The target is a GCN5-like N-acetyltransferase from Magnetobacterium, or possibly one domain of it: MQLLAVTYVLESKDKTIAFYSVLNDKVQRTTKTSKNVPNKKRHYTYPAVKIGRLGVHKDYQRIGIGRMVLDHIKKAFAYDNKTGCRFITVDAYNKPDVLSFYIKNEFMLFSESDKKDMTRLLYYDLIDIVPTWVPA

The starting design is a 92-residue minibinder: NEELSKKVEKIMADFRKSGASSVDDLRKLAQKILKLLEANSDGDEDDAVTKAESMIIGGVLYVSAKYKNGDIQFYVPPPGSKPLTLRLRPIN

The two are predicted to dock like this:
Amino acid sequence: MQLLAVTYVLESKDKTIAFYSVLNDKVQRTTKTSKNVPNKKRHYTYPAVKIGRLGVHKDYQRIGIGRMVLDHIKKAFAYDNKTGCRFITVDAYNKPDVLSFYIKNEFMLFSESDKKDMTRLLYYDLIDIVPTWVPA
Amino acid sequence: NEELSKKVEKIMADFRKSGASSVDDLRKLAQKILKLLEANSDGDEDDAVTKAESMIIGGVLYVSAKYKNGDIQFYVPPPGSKPLTLRLRPIN
């Protein structure tokens, strides 16, 4: 274990149907990333968590598993994290279906500078999560 | 615990058959599942549930149980056909 990332597997009856990895990251200050940050709290960078990889088994796609994984990561780092974490980041493959997946899940493109790169940076502001808790 | 997962899957299948879909219906479903999960909480075993919770994000219900060993069991709301129970665990 090198402590660089943690990988999670999502299993159904011993079959791996999805996986993802997460690691510590930071996001540069921009007008958009500071939008909901009070002026006194604005810094040059903000704490984040990066999704290193995220994959869903082909036979289980289009049934909401990818969305469930993203919603879990949003909840885990907004509410169950031991350190400050404001953003989720991902370097997504620059393919329309991949970008559309993240955008449909309320991620935003960070800039146009990577428009033609193999991957593009997207982010989600964890302050935007709006869960409704169902008490026990 | 495979028995517990089957019981939750039946509750979710019955919910789907009822045709219910309101936020209040989802809340009642979540409470029923949470009571079942908490009734099977036993702090003495590695597979014992230590915490059960549910939340609605964007109209989607998520119910989960955290095990003593840190694994998380998800009870995915019904997709188009059949509910799934999924276990999330770290790998080393």

The site combines a target strand running through Thr7, Val9 and Glu11, a helix bearing Arg67, Met68, His72 and Lys75, and the C-terminal tail around Trp133. The binder pairs its fourth strand with the target strand and its first with the tail, and lays side chains over the helix. Every structure and every effect on binding here comes from computation, with nothing measured.

## Positions 88 and 89

Against the target, leucine 88 to isoleucine with arginine 89 to glutamate makes for a worse predicted binder. On the fourth strand, Leu88 packs against target Tyr8, Leu10, Tyr20 and His72, while Arg89 forms a salt bridge with target Glu11. The variant has no reliable pose. Charge repulsion is a plausible cause, but the two mutations cannot be separated.

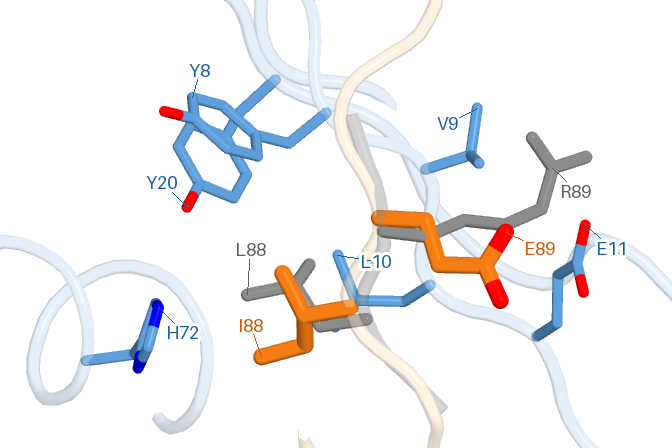
Leucine 88 to isoleucine and arginine 89 to glutamate near target Tyr8, Leu10 and Glu11, with old side chains gray, new ones orange and target residues blue. In every panel, a dashed line is a polar contact in that particular model; a bond that most other predictions lack is treated as absent in the text.

## Position 53

Engineered into the running best, the glutamate 53 to methionine mutation greatly loosens predicted binding. Glu53, on the first strand, pairs with target Lys75, although it also lies near the like-charged Asp80. With methionine the complex cannot be placed confidently, suggesting that the salt bridge outweighs the repulsion.

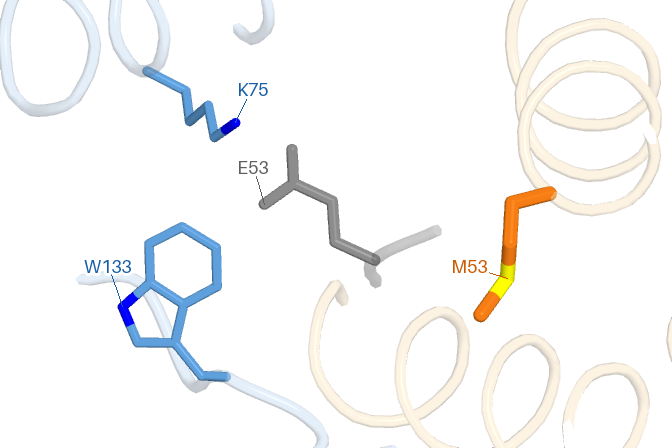
Glutamate 53 to methionine, overlaid on the earlier pose beside target Lys75 and Trp133.

## Position 86

Swapped into the running best, the leucine 86 to isoleucine change does not appreciably alter predicted binding. Both fourth-strand side chains touch target Leu10, Ile17 and Met68, and isoleucine trades Ser12 for Ile65. This hydrophobic patch seems to accept either shape. Leu86 stays.

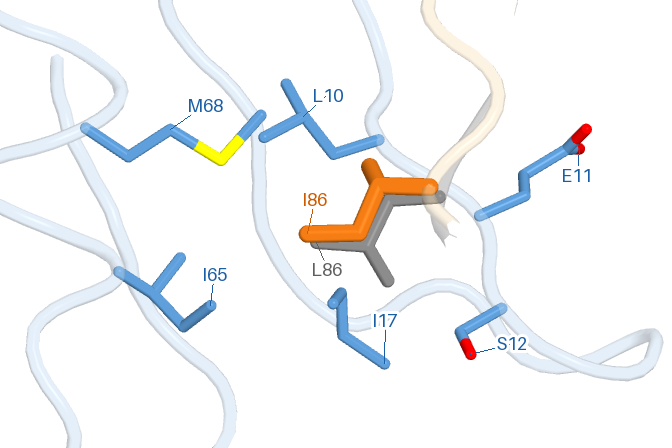
Leucine 86 to isoleucine among target Leu10, Ile17, Ile65 and Met68.

## Positions 34 and 53

Versus the running best, leucine 34 to phenylalanine with glutamate 53 to isoleucine is predicted to bind far worse. Leu34, in the second helix, originally rests on target Ala136, and no dependable pose emerges for the variant. Losing the bridge to target Lys75 could suffice, leaving the effect of phenylalanine unknown.

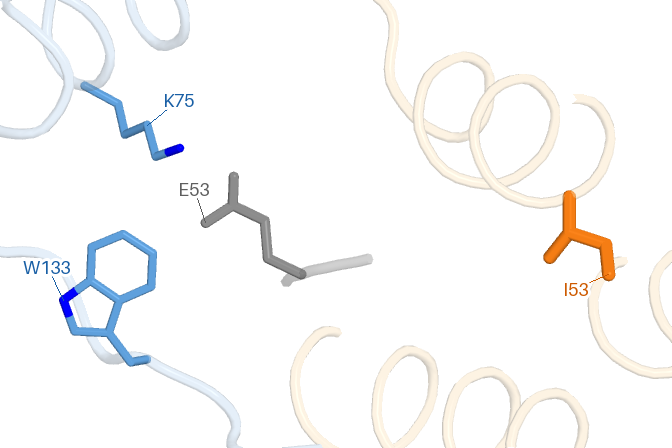
Glutamate 53 to isoleucine, overlaid on the earlier pose near target Lys75 and Trp133.

## Position 90

Against the target, proline 90 to arginine makes for a better predicted binder. Near the end of the fourth strand, proline touches only target Tyr8, whereas arginine also reaches Val6. Binder Asn92 gains packing on Val6 and a hydrogen bond to the target Thr7 backbone, though Arg89 loses its packing on target Glu11. A longer side chain and freer backbone may help the strand end settle. Arg90 joins the running best.

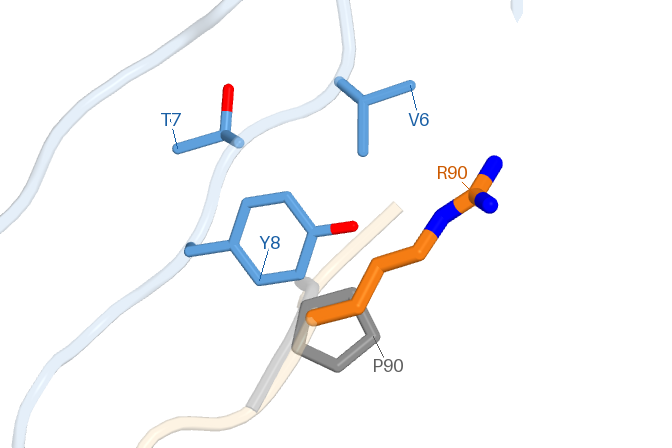
Proline 90 to arginine beside target Val6, Thr7 and Tyr8.

## Position 74

Engineered into the running best, the phenylalanine 74 to asparagine mutation sharply loosens modelled binding. The ring projects from the third strand onto target Met68 and His72. Asparagine leaves the pose uncertain, probably because a small polar group cannot cover that surface.

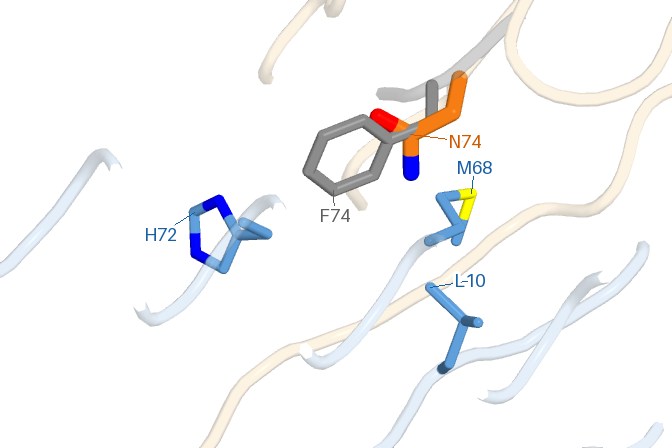
Phenylalanine 74 to asparagine, overlaid on the earlier pose near target Leu10, Met68 and His72.

## Position 13

Swapped into the running best, the alanine 13 to glutamate change leaves predicted binding about the same. Neither residue, in the first helix, makes lasting contact with the target. Ala13 stays.

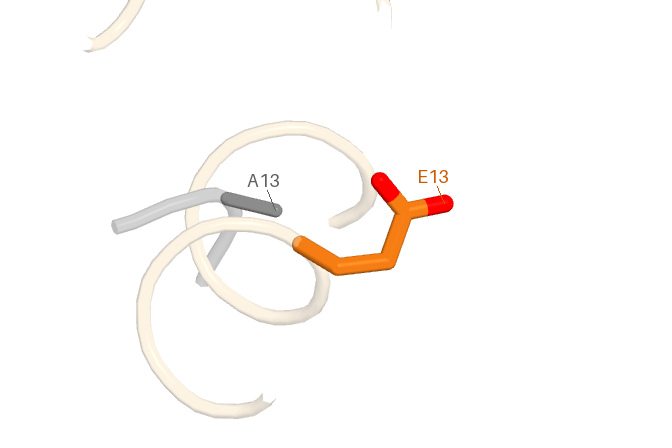
Alanine 13 to glutamate, with no target residue close enough to draw.

## Position 74 again

Versus the running best, phenylalanine 74 to tyrosine is predicted to bind better. The ring still covers target Met68 and His72 and now also hydrogen-bonds to His72. That bond likely outweighs the lost packing of binder Leu88 on target Tyr20. Tyr74 is carried forward with Arg90.

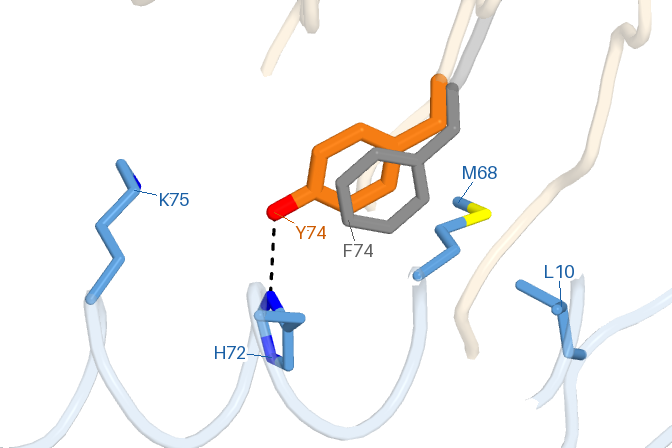
Phenylalanine 74 to tyrosine beside target Met68 and His72.

## Another ring at 74

Against the target, tyrosine 74 to histidine makes for a worse predicted binder. Histidine retains packing on target Met68 and His72 but loses the hydrogen bond, and several binder contacts with the target tail disappear. The smaller ring appears to be only a partial substitute.

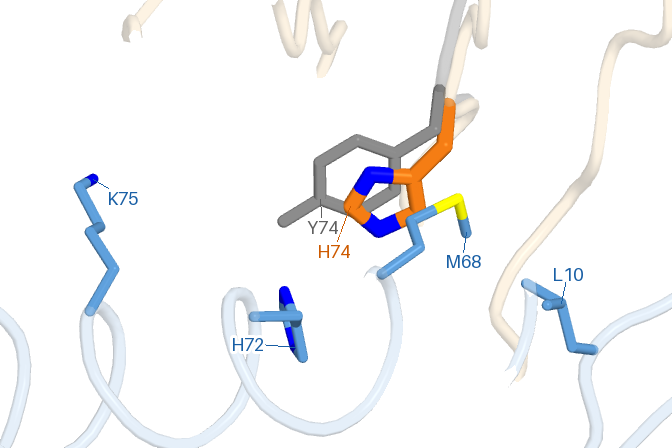
Tyrosine 74 to histidine beside target Met68 and His72.

## Positions 53 and 58

Engineered into the running best, the glutamate 53 to alanine and glycine 58 to aspartate mutations greatly loosen predicted binding. Ala53 touches target Trp133 but cannot bridge to Lys75. In the loop, Gly58's backbone hydrogen bond to target Arg67 gives way to no stable contact, and contacts along the tail rearrange. Either mutation could be responsible, though the result fits the other losses of Glu53.

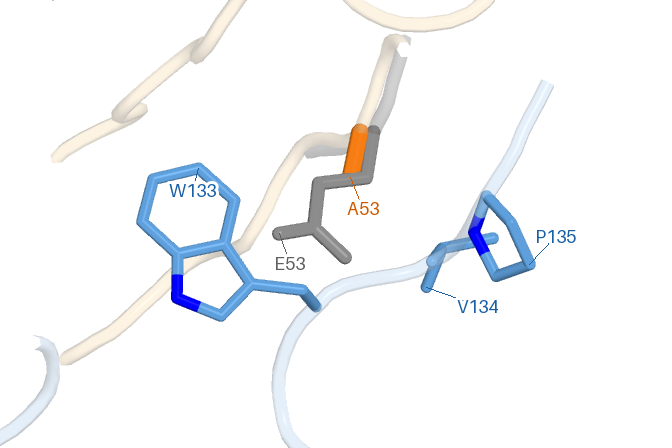
Glutamate 53 to alanine near target Trp133, Val134 and Pro135.

## Position 86 again

Swapped into the running best, the leucine 86 to glutamine change impairs predicted binding. Glutamine still reaches target Leu10, Ile17 and Met68, but not Ser12. Since isoleucine also gives up Ser12 and is tolerated, the likelier cost is a polar amide in a hydrophobic patch.

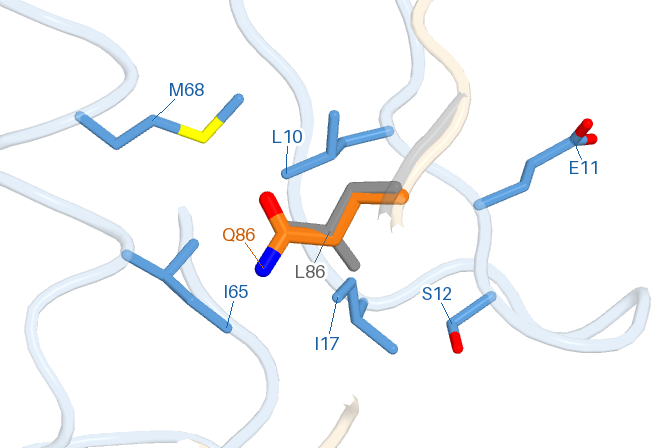
Leucine 86 to glutamine among target Leu10, Ile17 and Met68.

## Position 57

Versus the running best, isoleucine 57 to valine is expected to bind worse. Ile57, on the first strand, packs against target Asp71 and Pro131 and hydrogen-bonds through its backbone to Arg67. Valine only grazes Arg67, apparently losing reach without offering anything in exchange.

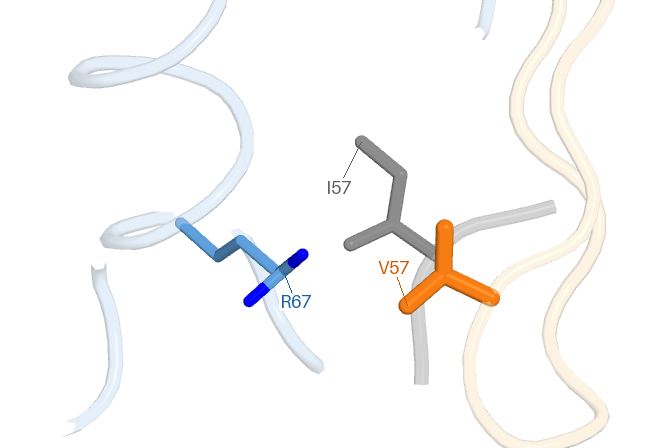
Isoleucine 57 to valine beside target Arg67.

## Position 60

Against the target, valine 60 to glutamate makes for a worse predicted binder. Val60, on the second strand, just brushes target Arg67. Glutamate forms no salt bridge or other persistent contact, so a nearby opposite charge does not guarantee pairing. Tail contacts shift, but the cause of the loss is unclear.

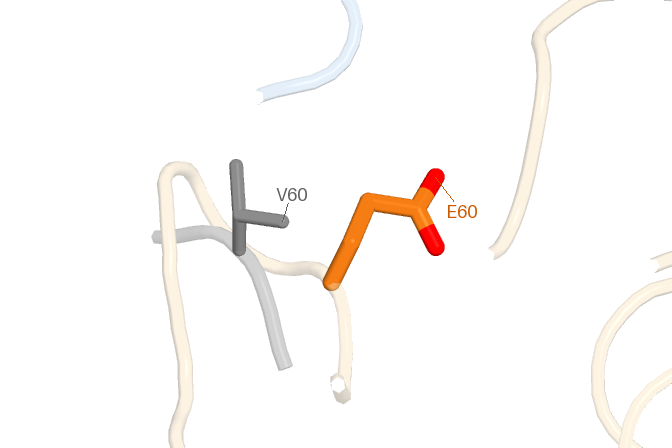
Valine 60 to glutamate, with no target residue close enough to draw.

## Position 90 again

Engineered into the running best, the arginine 90 to proline mutation loosens predicted binding. Proline keeps target Tyr8 but loses Val6, and binder Asn92 lets go of target Val6 and the Ala5 backbone. This reversal supports the idea that arginine helps secure the strand end.

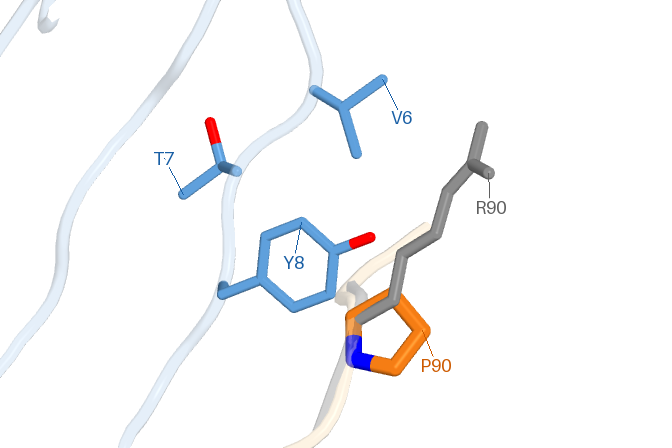
Arginine 90 to proline beside target Val6, Thr7 and Tyr8.

## Glycine at 74

Swapped into the running best, the tyrosine 74 to glycine change severely impairs predicted binding. The packing on target Met68 and His72 vanishes along with the hydrogen bond. With asparagine and histidine, this points to a need for a large ring.

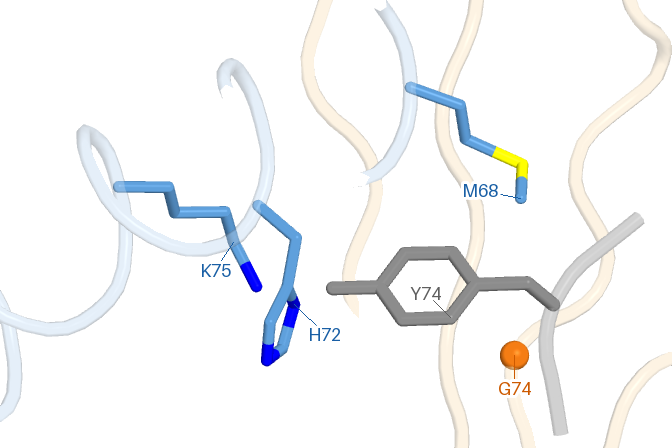
Tyrosine 74 to glycine near target Met68, His72 and Lys75.

## Position 87

Versus the running best, arginine 87 to glycine is predicted to bind far worse. Both residues pair with target Glu11 through the backbone, so the local contacts do not explain the drop. Glycine may make the fourth strand too flexible, or remove a helpful charge near Glu11.

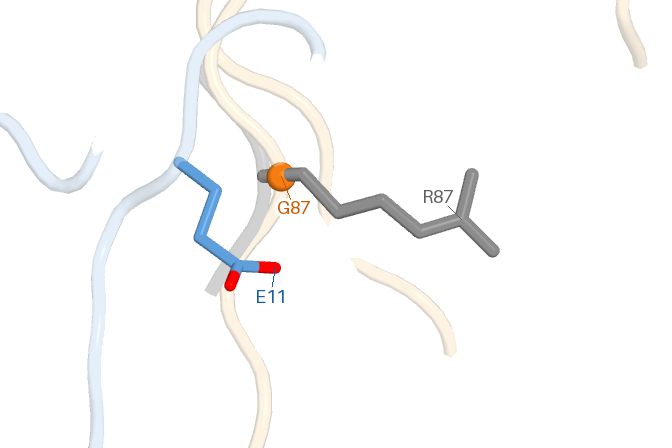
Arginine 87 to glycine beside target Glu11.

## Positions 57 and 77

Against the target, isoleucine 57 to glutamate with proline 77 to leucine makes for a far better predicted binder. Glu57 replaces the earlier contacts with a salt bridge to target Arg67, on which binder Met55 now packs. Position 77, on the third strand, has no regular target contact before or after. Binder Ala52 gains backbone pairing with target Ala136, but that also occurs in losing variants. The salt bridge is an appealing explanation, yet Leu77 could act through the fold, and neither mutation is tested alone. Both are kept.

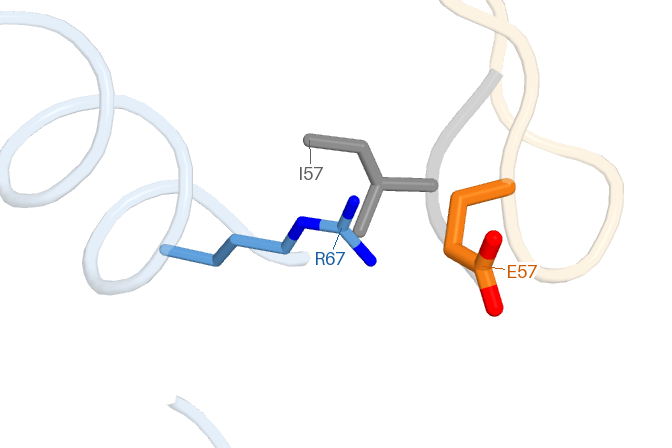
Isoleucine 57 to glutamate beside target Arg67.

## What the predictions favor

The overall best carries Glu57, Tyr74, Leu77 and Arg90. It has a confidently modelled interface and is predicted to bind far better than the starting design.

Its sequence is: NEELSKKVEKIMADFRKSGASSVDDLRKLAQKILKLLEANSDGDEDDAVTKAESMIEGGVLYVSAKYKNGDIQYYVLPPGSKPLTLRLRRIN

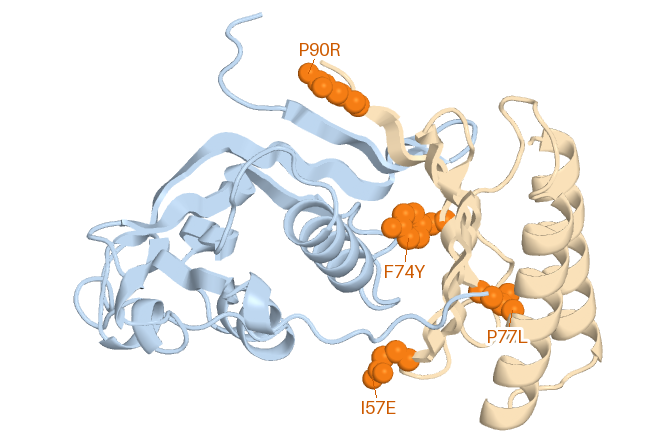
The final complex, with the target pale blue, the binder pale orange and side chains that differ from the start as orange spheres.

The predictions favor backbone pairing at both edges of the site: binder positions 87, 89 and 91 with target Glu11, Val9 and Thr7, and positions 52 and 54 with the target tail. Between them, position 74 needs a large aromatic ring over target Met68 and His72, ideally tyrosine with its hydrogen bond. Position 86 suits leucine or isoleucine, and position 90 does better with arginine than proline.

Complementary charges complete the modelled interface, with Glu53 facing target Lys75, Arg89 facing target Glu11 and Glu57 facing target Arg67. Only the first is probed by a single mutation, and Glu57 is supported only alongside Leu77. The models argue against an uncharged residue at 53, valine at 57, glutamate at 60, a small side chain at 74, glutamine at 86 and glycine at 87.